The target is a BON domain-containing protein from Actinomycetota, possibly a single domain of it: MTDAPGPYREESLRQALATDPRVMEQELDVSIAGDRVVISGTVPTEDRRAAVTEVARERFPDLQVDNRTIVPTLPASGGEERVT

The starting binder is a nanobody (VHH), numbered sequentially along its chain: QVQLVESGGGVVQTGDSLMLSCTVSGHTSNIYSVGWFRQTPRKQREFVAAIFLETGSTIYGNSVKGRFTVSRDNAKNMVYLRMNSLKPEDTAVYFCAVDLEIGSISGRPRYEMYWGQGTQVTVSS

In silico complex, binder last:
């Protein structure tokens, strides 16, 4: 197996994402179905977002990684808005 | 190579406690996790419990959470599964397993699961 059951595979990837120095994110959601892993949640930087994909590919090289994590952006100039 | 030998299985009654042991030997320098899985003849192998070595964190399958405890003794290369409040549904062959980080040709880490031979646990009603 290669083949631990799905619940272990999901938890093992969550642990890797929480502890790998390139990511260090404990609140990401991981879902594995078929040959696809979907990762969602928020990461602080684009470098960390890219690292999420790298860690997932290292852990499960046979799965397609669908990285749906987002990087929040800072509002520009305090969010100026005019109402007429 | 890694060798895993389980022991401690047997026949017990509903409500009893039982402790399984697993001896881990061989090339053990890069263990990612160590844990327990179980299987019945008509079902796929089910995740029971694991310890992640970097953090010491433990995780449990939903069907055993609150009743089973996984632990390890690094000095003796031993992994344990304490099973409390056993039910007939816990009847299975229990496997010790390690998830081992192995080197890779491309420099990226690879992971491989190694399995013991299993020990039978039978819980009578």
């Amino acid at each position: 197996m290669t083949d631990a059951p799905g619940p272990y595979r999901e938890e093992s990837l969550r642990q890797a994402l929480a502890t790998d120095p390139r990511v260090m994110e404990q609140e990401l959601d991981v879902s594995i179905a078929g040959d696809r892993v979907v990762i969602s949640g928020t990461v602080p930087t684009e470098d960390r977002r890219a690292a999420v994909t790298e860690v997932a590919r290292e852990r499960f090289p046979d799965l397609q990684v669908d990285n749906r994590t987002i990087v929040p952006t800072l509002p520009a100039s305090g969010g100026e808005e005019r109402v007429t | 190579q890694v060798q895993l030998v389980e022991s401690g299985g047997g026949v017990v009654q509903t409500g009893d406690s039982l402790m399984l042991s697993c001896t881990v030997s061989g090339h053990t320098s890069n263990i990612y996790s160590v844990g327990w899985f179980r299987q019945t003849p008509r079902k796929q192998r089910e995740f029971v419990a694991a310890i992640f070595l970097e953090t010491g964190s433990t995780i449990y399958g939903n069907s055993v959470k609150g009743r089973f405890t996984v632990s390890r003794d690094n000095a003796k290369n031993m992994v344990y599964l304490r099973m409390n409040s056993l039910k007939p549904e816990d009847t299975a062959v229990y496997f010790c397993a390690v998830d081992l980080e192995i080197g890779s040709i491309s420099g990226r880490p690879r992971y491989e699961m190694y399995w013991g031979q299993g020990t039978q646990v039978t819980v009578s009603s």

The site comprises the target's helical residues from Tyr8 to Thr19, the loops flanking them, and helical Glu58 and Arg59. Initially, the binder's Phe37, Phe47, Ala50 and Phe52 surround target Tyr8, while its Ser33 and Asp99 hydrogen-bond to that residue. Its Pro109 and Tyr111 rest against target Glu58 and Arg59, respectively. All structures and binding outcomes here are computational estimates, and none has been measured.

Trial 1 changes aspartate 99 to glutamine in CDR3, and predicted affinity decreases sharply. Besides engaging target Tyr8, the aspartate forms a salt bridge with target Arg59. Glutamine is longer and neutral, so it probably cannot serve both partners. The variant finds no reliable pose, and the starting sequence remains the working design.

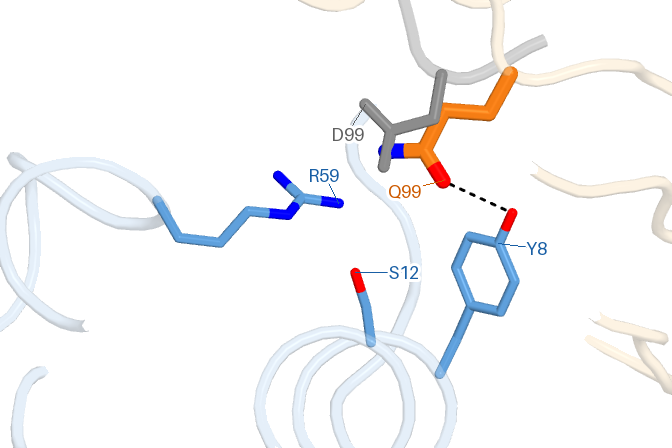
Aspartate 99 to glutamine near target Tyr8, Ser12 and Arg59, with the old side chain gray, the new one orange and target residues blue. Each close-up shows one of several predicted models, with close polar atoms joined by dashes; a bond that most other predictions lack is treated as absent in the text.

Trial 2 changes serine 33 to glycine in CDR1, with a negative predicted effect. The hydrogen bond to target Tyr8 disappears, and glycine only grazes that residue. New packing elsewhere apparently cannot make up for the missing hydroxyl, so serine stays.

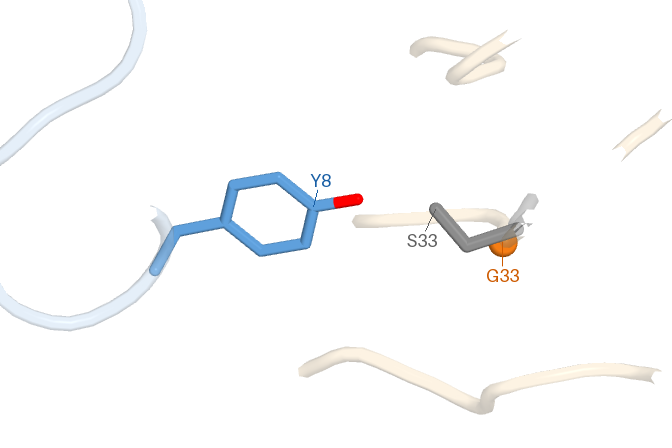
Serine 33 to glycine beside target Tyr8.

Trial 3 changes leucine 53 to valine in CDR2. Predicted affinity is essentially unchanged. Neither side chain makes lasting contact with the target, which may explain the tolerance. Leucine is retained.

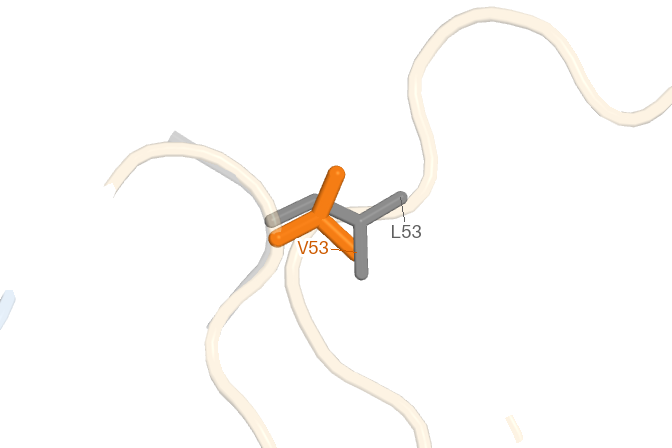
Leucine 53 to valine, with no target residue close enough to show.

Trial 4 combines phenylalanine 52 to aspartate with proline 109 to leucine, and the predicted effect is strongly negative. The phenylalanine lies across target Tyr8, Ser12 and Gln15, and the proline against target Glu58. Replacing an aromatic surface with a charge could be costly, as could loosening CDR3. With no dependable pose, the causes cannot be separated, and both mutations are dropped.

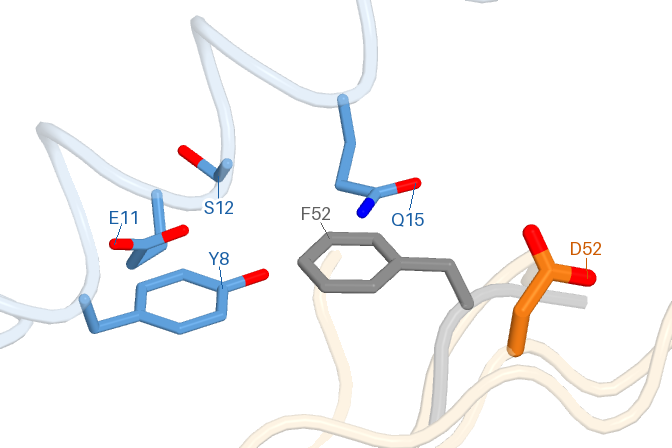
Phenylalanine 52 to aspartate, overlaid on the earlier pose near target Tyr8, Glu11, Ser12 and Gln15.

In trial 5, glutamate 101 to arginine in CDR3 increases predicted affinity. Glutamate has no steady partner, whereas arginine just reaches target Asp20. So light a touch suggests a general benefit from reversing the charge near an acidic residue. The binder's Glu54 also gains packing on target Thr19, and its Met113 on target Tyr8. This becomes the working design.

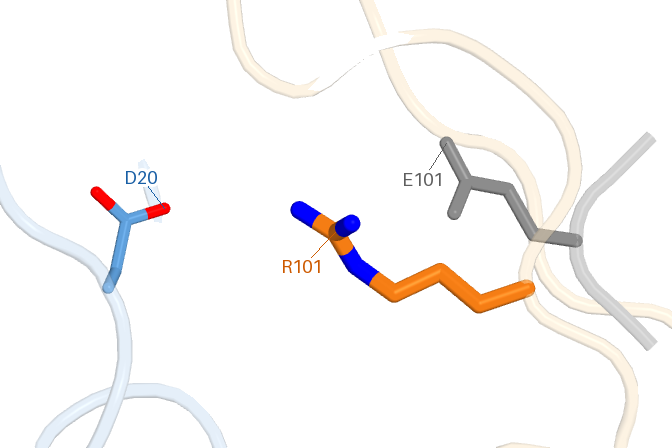
Glutamate 101 to arginine near target Asp20.

Trial 6 brings together serine 33 to asparagine, phenylalanine 52 to tyrosine, serine 57 to glutamate and tyrosine 111 to glycine. Predicted affinity decreases steeply. The first two enlarge side chains beside target Tyr8, the third adds a charge near target Gln15, and the fourth removes the ring lying on target Arg59. Any of these might contribute. No credible pose emerges, and none is kept.

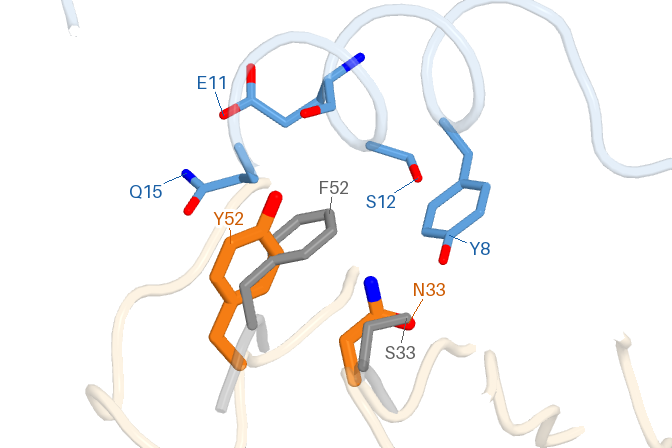
Phenylalanine 52 to tyrosine and serine 33 to asparagine, overlaid on the earlier pose near target Tyr8, Glu11, Ser12 and Gln15.

Trial 7 changes methionine 113 to glutamate in CDR3, for a strongly negative predicted effect. Methionine packs against target Ala4 and Tyr8, while glutamate holds no stable contact. The pose shifts, and the binder's Phe37 loses its packing on target Pro5 and Tyr8. In this background, methionine seems to help seat the nanobody, and it stays.

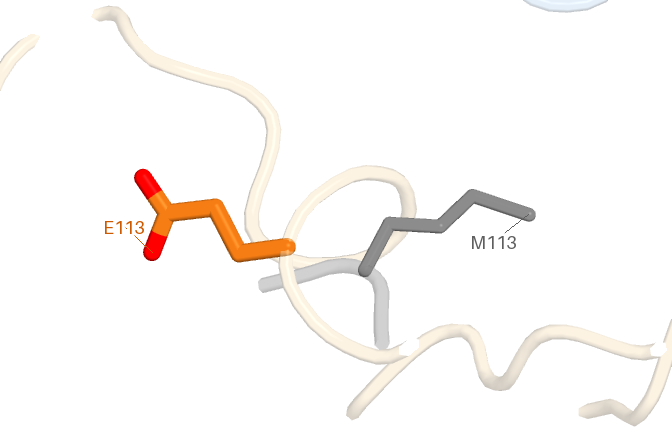
Methionine 113 to glutamate, with the old binder overlaid on the new pose and no target residue close enough to show.

With trial 8, tyrosine 111 to methionine, predicted affinity decreases greatly. Both side chains pack on target Arg59, so the contacts alone do not explain the loss. A flat aromatic ring may suit arginine's guanidinium group better than a flexible chain does. The mutation is discarded.

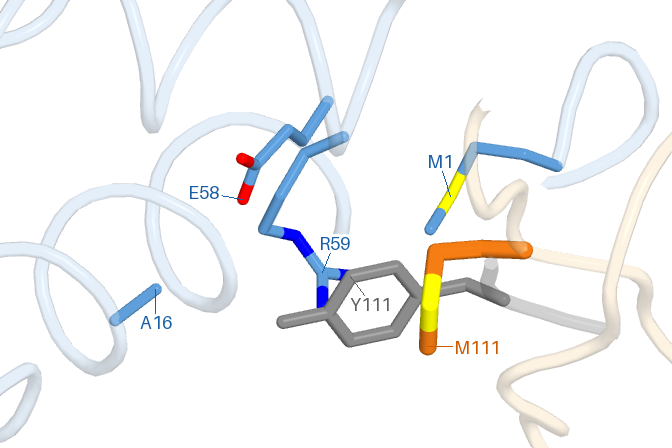
Tyrosine 111 to methionine near target Glu58 and Arg59.

Trial 9 pairs serine 33 to glycine with tyrosine 111 to phenylalanine. The predicted effect is strongly negative. The hydrogen bond to target Tyr8 is lost again, while phenylalanine still lies on target Arg59. Glycine alone costs less in trial 2, hinting that the tyrosine hydroxyl matters too, although the backgrounds differ. Neither mutation is adopted.

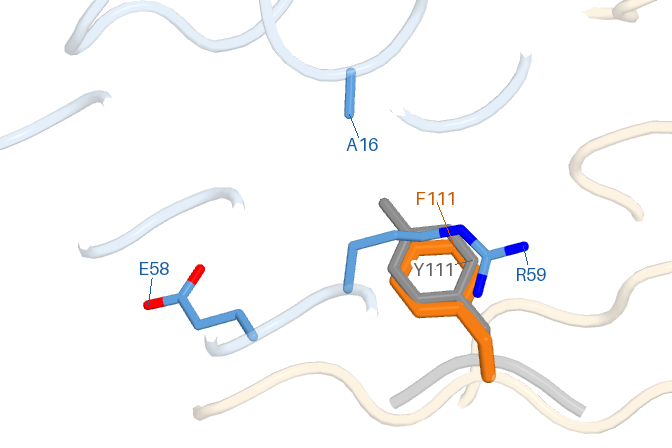
Tyrosine 111 to phenylalanine near target Ala16, Glu58 and Arg59.

Trial 10 changes phenylalanine 52 to threonine and aspartate 99 to arginine, and predicted affinity decreases sharply. Threonine offers the target helix much less surface, and arginine would put a positive charge beside target Arg59, replacing a salt bridge. Either could explain why no convincing pose forms. The working design stands.

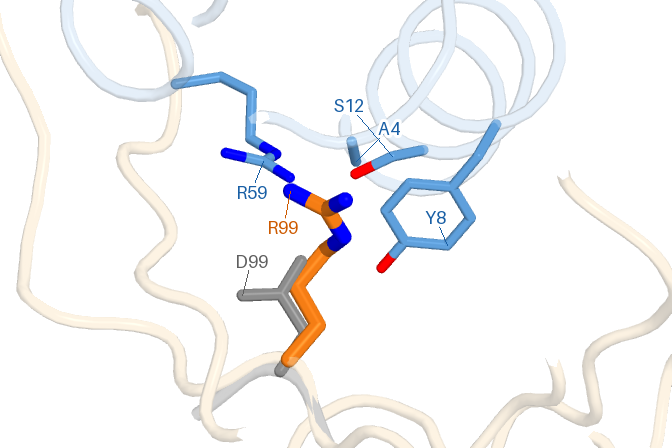
Aspartate 99 to arginine, overlaid on the earlier pose near target Tyr8, Ser12 and Arg59.

Trial 11 introduces glutamate 54 to proline, serine 57 to lysine, aspartate 99 to asparagine and tyrosine 111 to phenylalanine, with a large negative predicted effect. Proline keeps the packing on target Thr19, phenylalanine keeps that on target Arg59, and lysine gains a salt bridge with target Glu11. Asparagine, however, leaves target Tyr8 and offers Arg59 only a hydrogen bond. That loss is a plausible cause, though not an isolated one. The set is dropped.

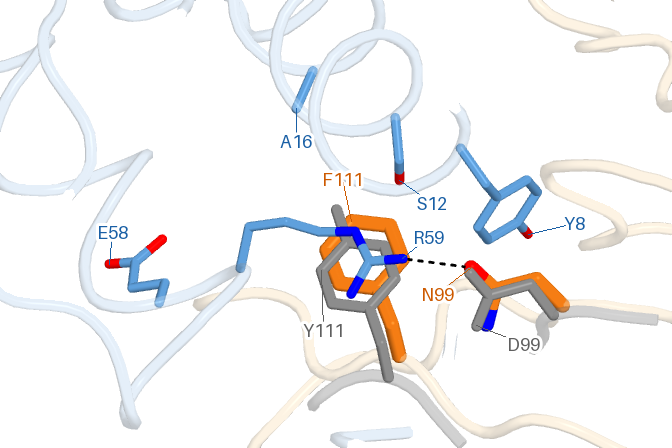
Aspartate 99 to asparagine and tyrosine 111 to phenylalanine near target Tyr8, Glu58 and Arg59.

Trial 12 combines threonine 58 to isoleucine in CDR2 with glycine 103 to arginine in CDR3. The predicted effect is positive. Neither position contacts the target steadily, before or after. Elsewhere, the binder's Glu54 and Ser57 gain hydrogen bonds to target Thr19 and Gln15, respectively, and its Arg108 forms a salt bridge with target Glu58. The mutations may act indirectly through loop shape, and both enter the working design.

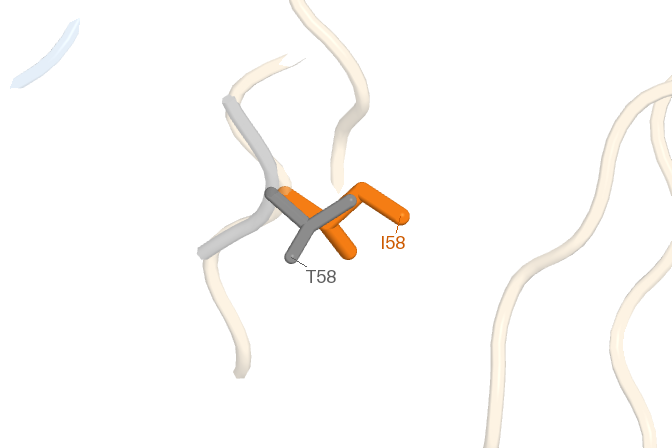
Threonine 58 to isoleucine, with no target residue close enough to show.

In trial 13, tyrosine 32 to phenylalanine in CDR1 leaves predicted affinity about level. Hydrogen bonds to the backbone of target Ser12 and Ala16 give way to packing across Ser12, Gln15 and Ala16, apparently an even trade. The binder's Arg101 also replaces its Glu54 in hydrogen-bonding to target Thr19. The working design is unchanged.

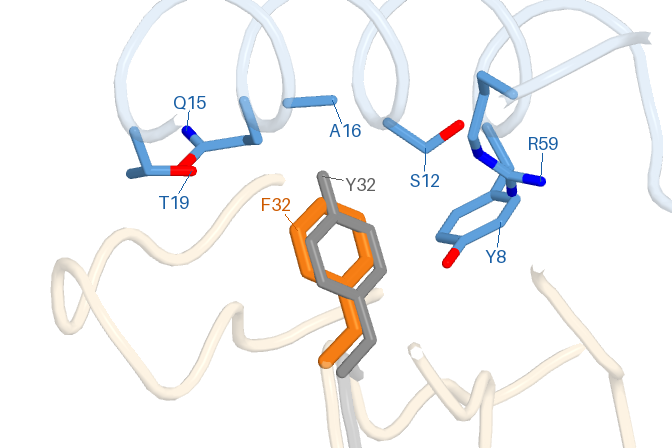
Tyrosine 32 to phenylalanine near target Ser12, Gln15 and Ala16.

Trial 14 joins tyrosine 32 to phenylalanine with isoleucine 59 to proline, arginine 110 to isoleucine and methionine 113 to glutamate. Predicted affinity increases. Phenylalanine packs on target Gln15 and Ala16, proline preserves the contact with target Glu11, and position 110 still has no steady partner. Glutamate gives up methionine's packing and only brushes target Thr2 and Asp3, while the binder's Phe47 gains contact with target Pro7. Given trial 7, the effect of Glu113 appears to depend on the surrounding sequence. No single mutation can be credited, and all four are carried forward.

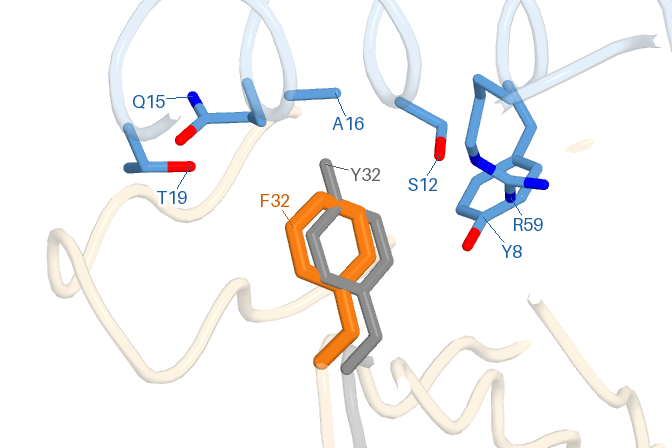
Tyrosine 32 to phenylalanine near target Gln15, Ala16 and Thr19.

Trial 15 changes alanine 50 to tryptophan and glutamate 54 to serine, both in CDR2, and the predicted effect is negative. Packing on target Tyr8 and Thr19, respectively, persists, so the contacts give no clear explanation. Tryptophan may crowd the space around Tyr8. Neither is kept.

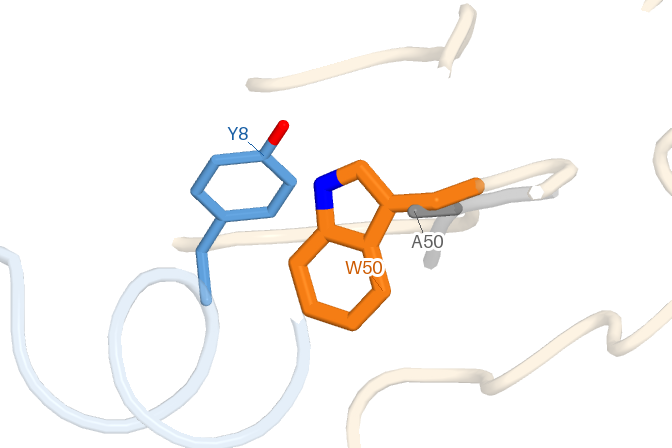
Alanine 50 to tryptophan beside target Tyr8.

Under trial 16, arginine 101 to tyrosine with tyrosine 111 to histidine, predicted affinity decreases. Position 101 loses its charge and its hydrogen bond to target Thr19, merely skimming target Asp20. The smaller histidine still meets target Arg59 but loses the packing that tyrosine has by now acquired on Glu58. Both losses may matter, and the pair is discarded.

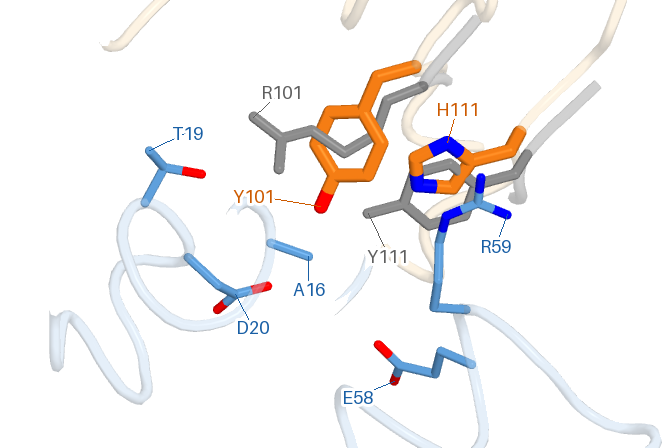
Tyrosine 111 to histidine and arginine 101 to tyrosine near target Thr19, Asp20, Glu58 and Arg59.

Trial 17 combines phenylalanine 52 to arginine, glutamate 54 to glutamine, aspartate 99 to tyrosine and arginine 103 to isoleucine. The predicted effect is strongly negative. Removing the binder's Arg103 might ease repulsion from nearby target Arg22, and glutamine is a mild change beside target Thr19. However, the ring on the target helix and the carboxylate serving target Tyr8 and Arg59 both disappear. No trustworthy pose results, and the set is dropped.

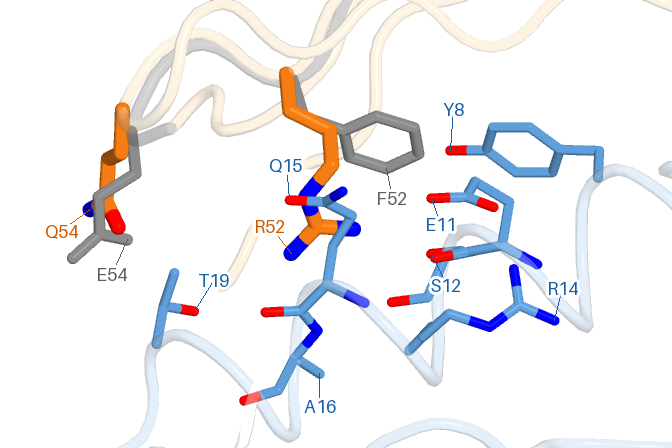
Phenylalanine 52 to arginine and glutamate 54 to glutamine, overlaid on the earlier pose near target Tyr8, Gln15 and Thr19.

The best design overall comes from trial 14 and carries Phe32, Ile58, Pro59, Arg101, Arg103, Ile110 and Glu113. Its modelled interface is confident, and its predicted affinity is far above that of the start.

Its sequence is: QVQLVESGGGVVQTGDSLMLSCTVSGHTSNIFSVGWFRQTPRKQREFVAAIFLETGSIPYGNSVKGRFTVSRDNAKNMVYLRMNSLKPEDTAVYFCAVDLRIRSISGRPIYEEYWGQGTQVTVSS

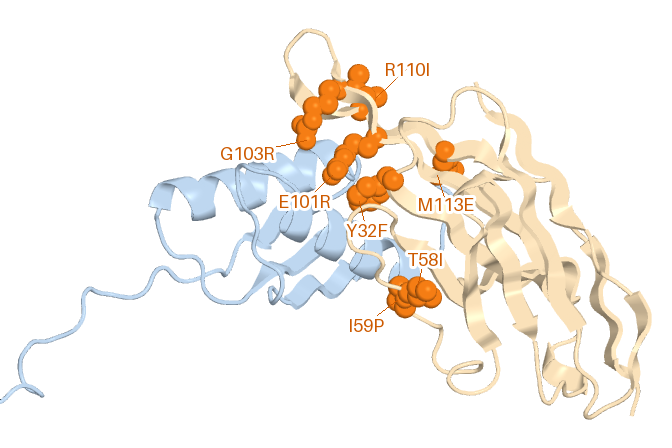
The final complex, with the target pale blue, the binder pale orange and side chains that differ from the start as orange spheres.

For this target, the predictions favor a binder that encloses target Tyr8 with aromatic Phe37, Phe47 and Phe52 and a small Ala50, while Ser33 supplies a hydrogen bond. They favor aspartate at binder position 99, linking target Tyr8 and Arg59, and tyrosine at 111, lying over target Glu58 and Arg59. At the edges, arginine at 101 suits target Thr19 and Asp20, the binder's Arg108 pairs with target Glu58, and either tyrosine or phenylalanine serves at 32. The predictions argue against neutralizing or reversing the charge at 99, stripping the side chain from 33, or replacing Tyr111. Replacing Phe52 also looks risky, although it is tested only in combinations, and glutamate at 113 is disfavored without suitable accompanying changes.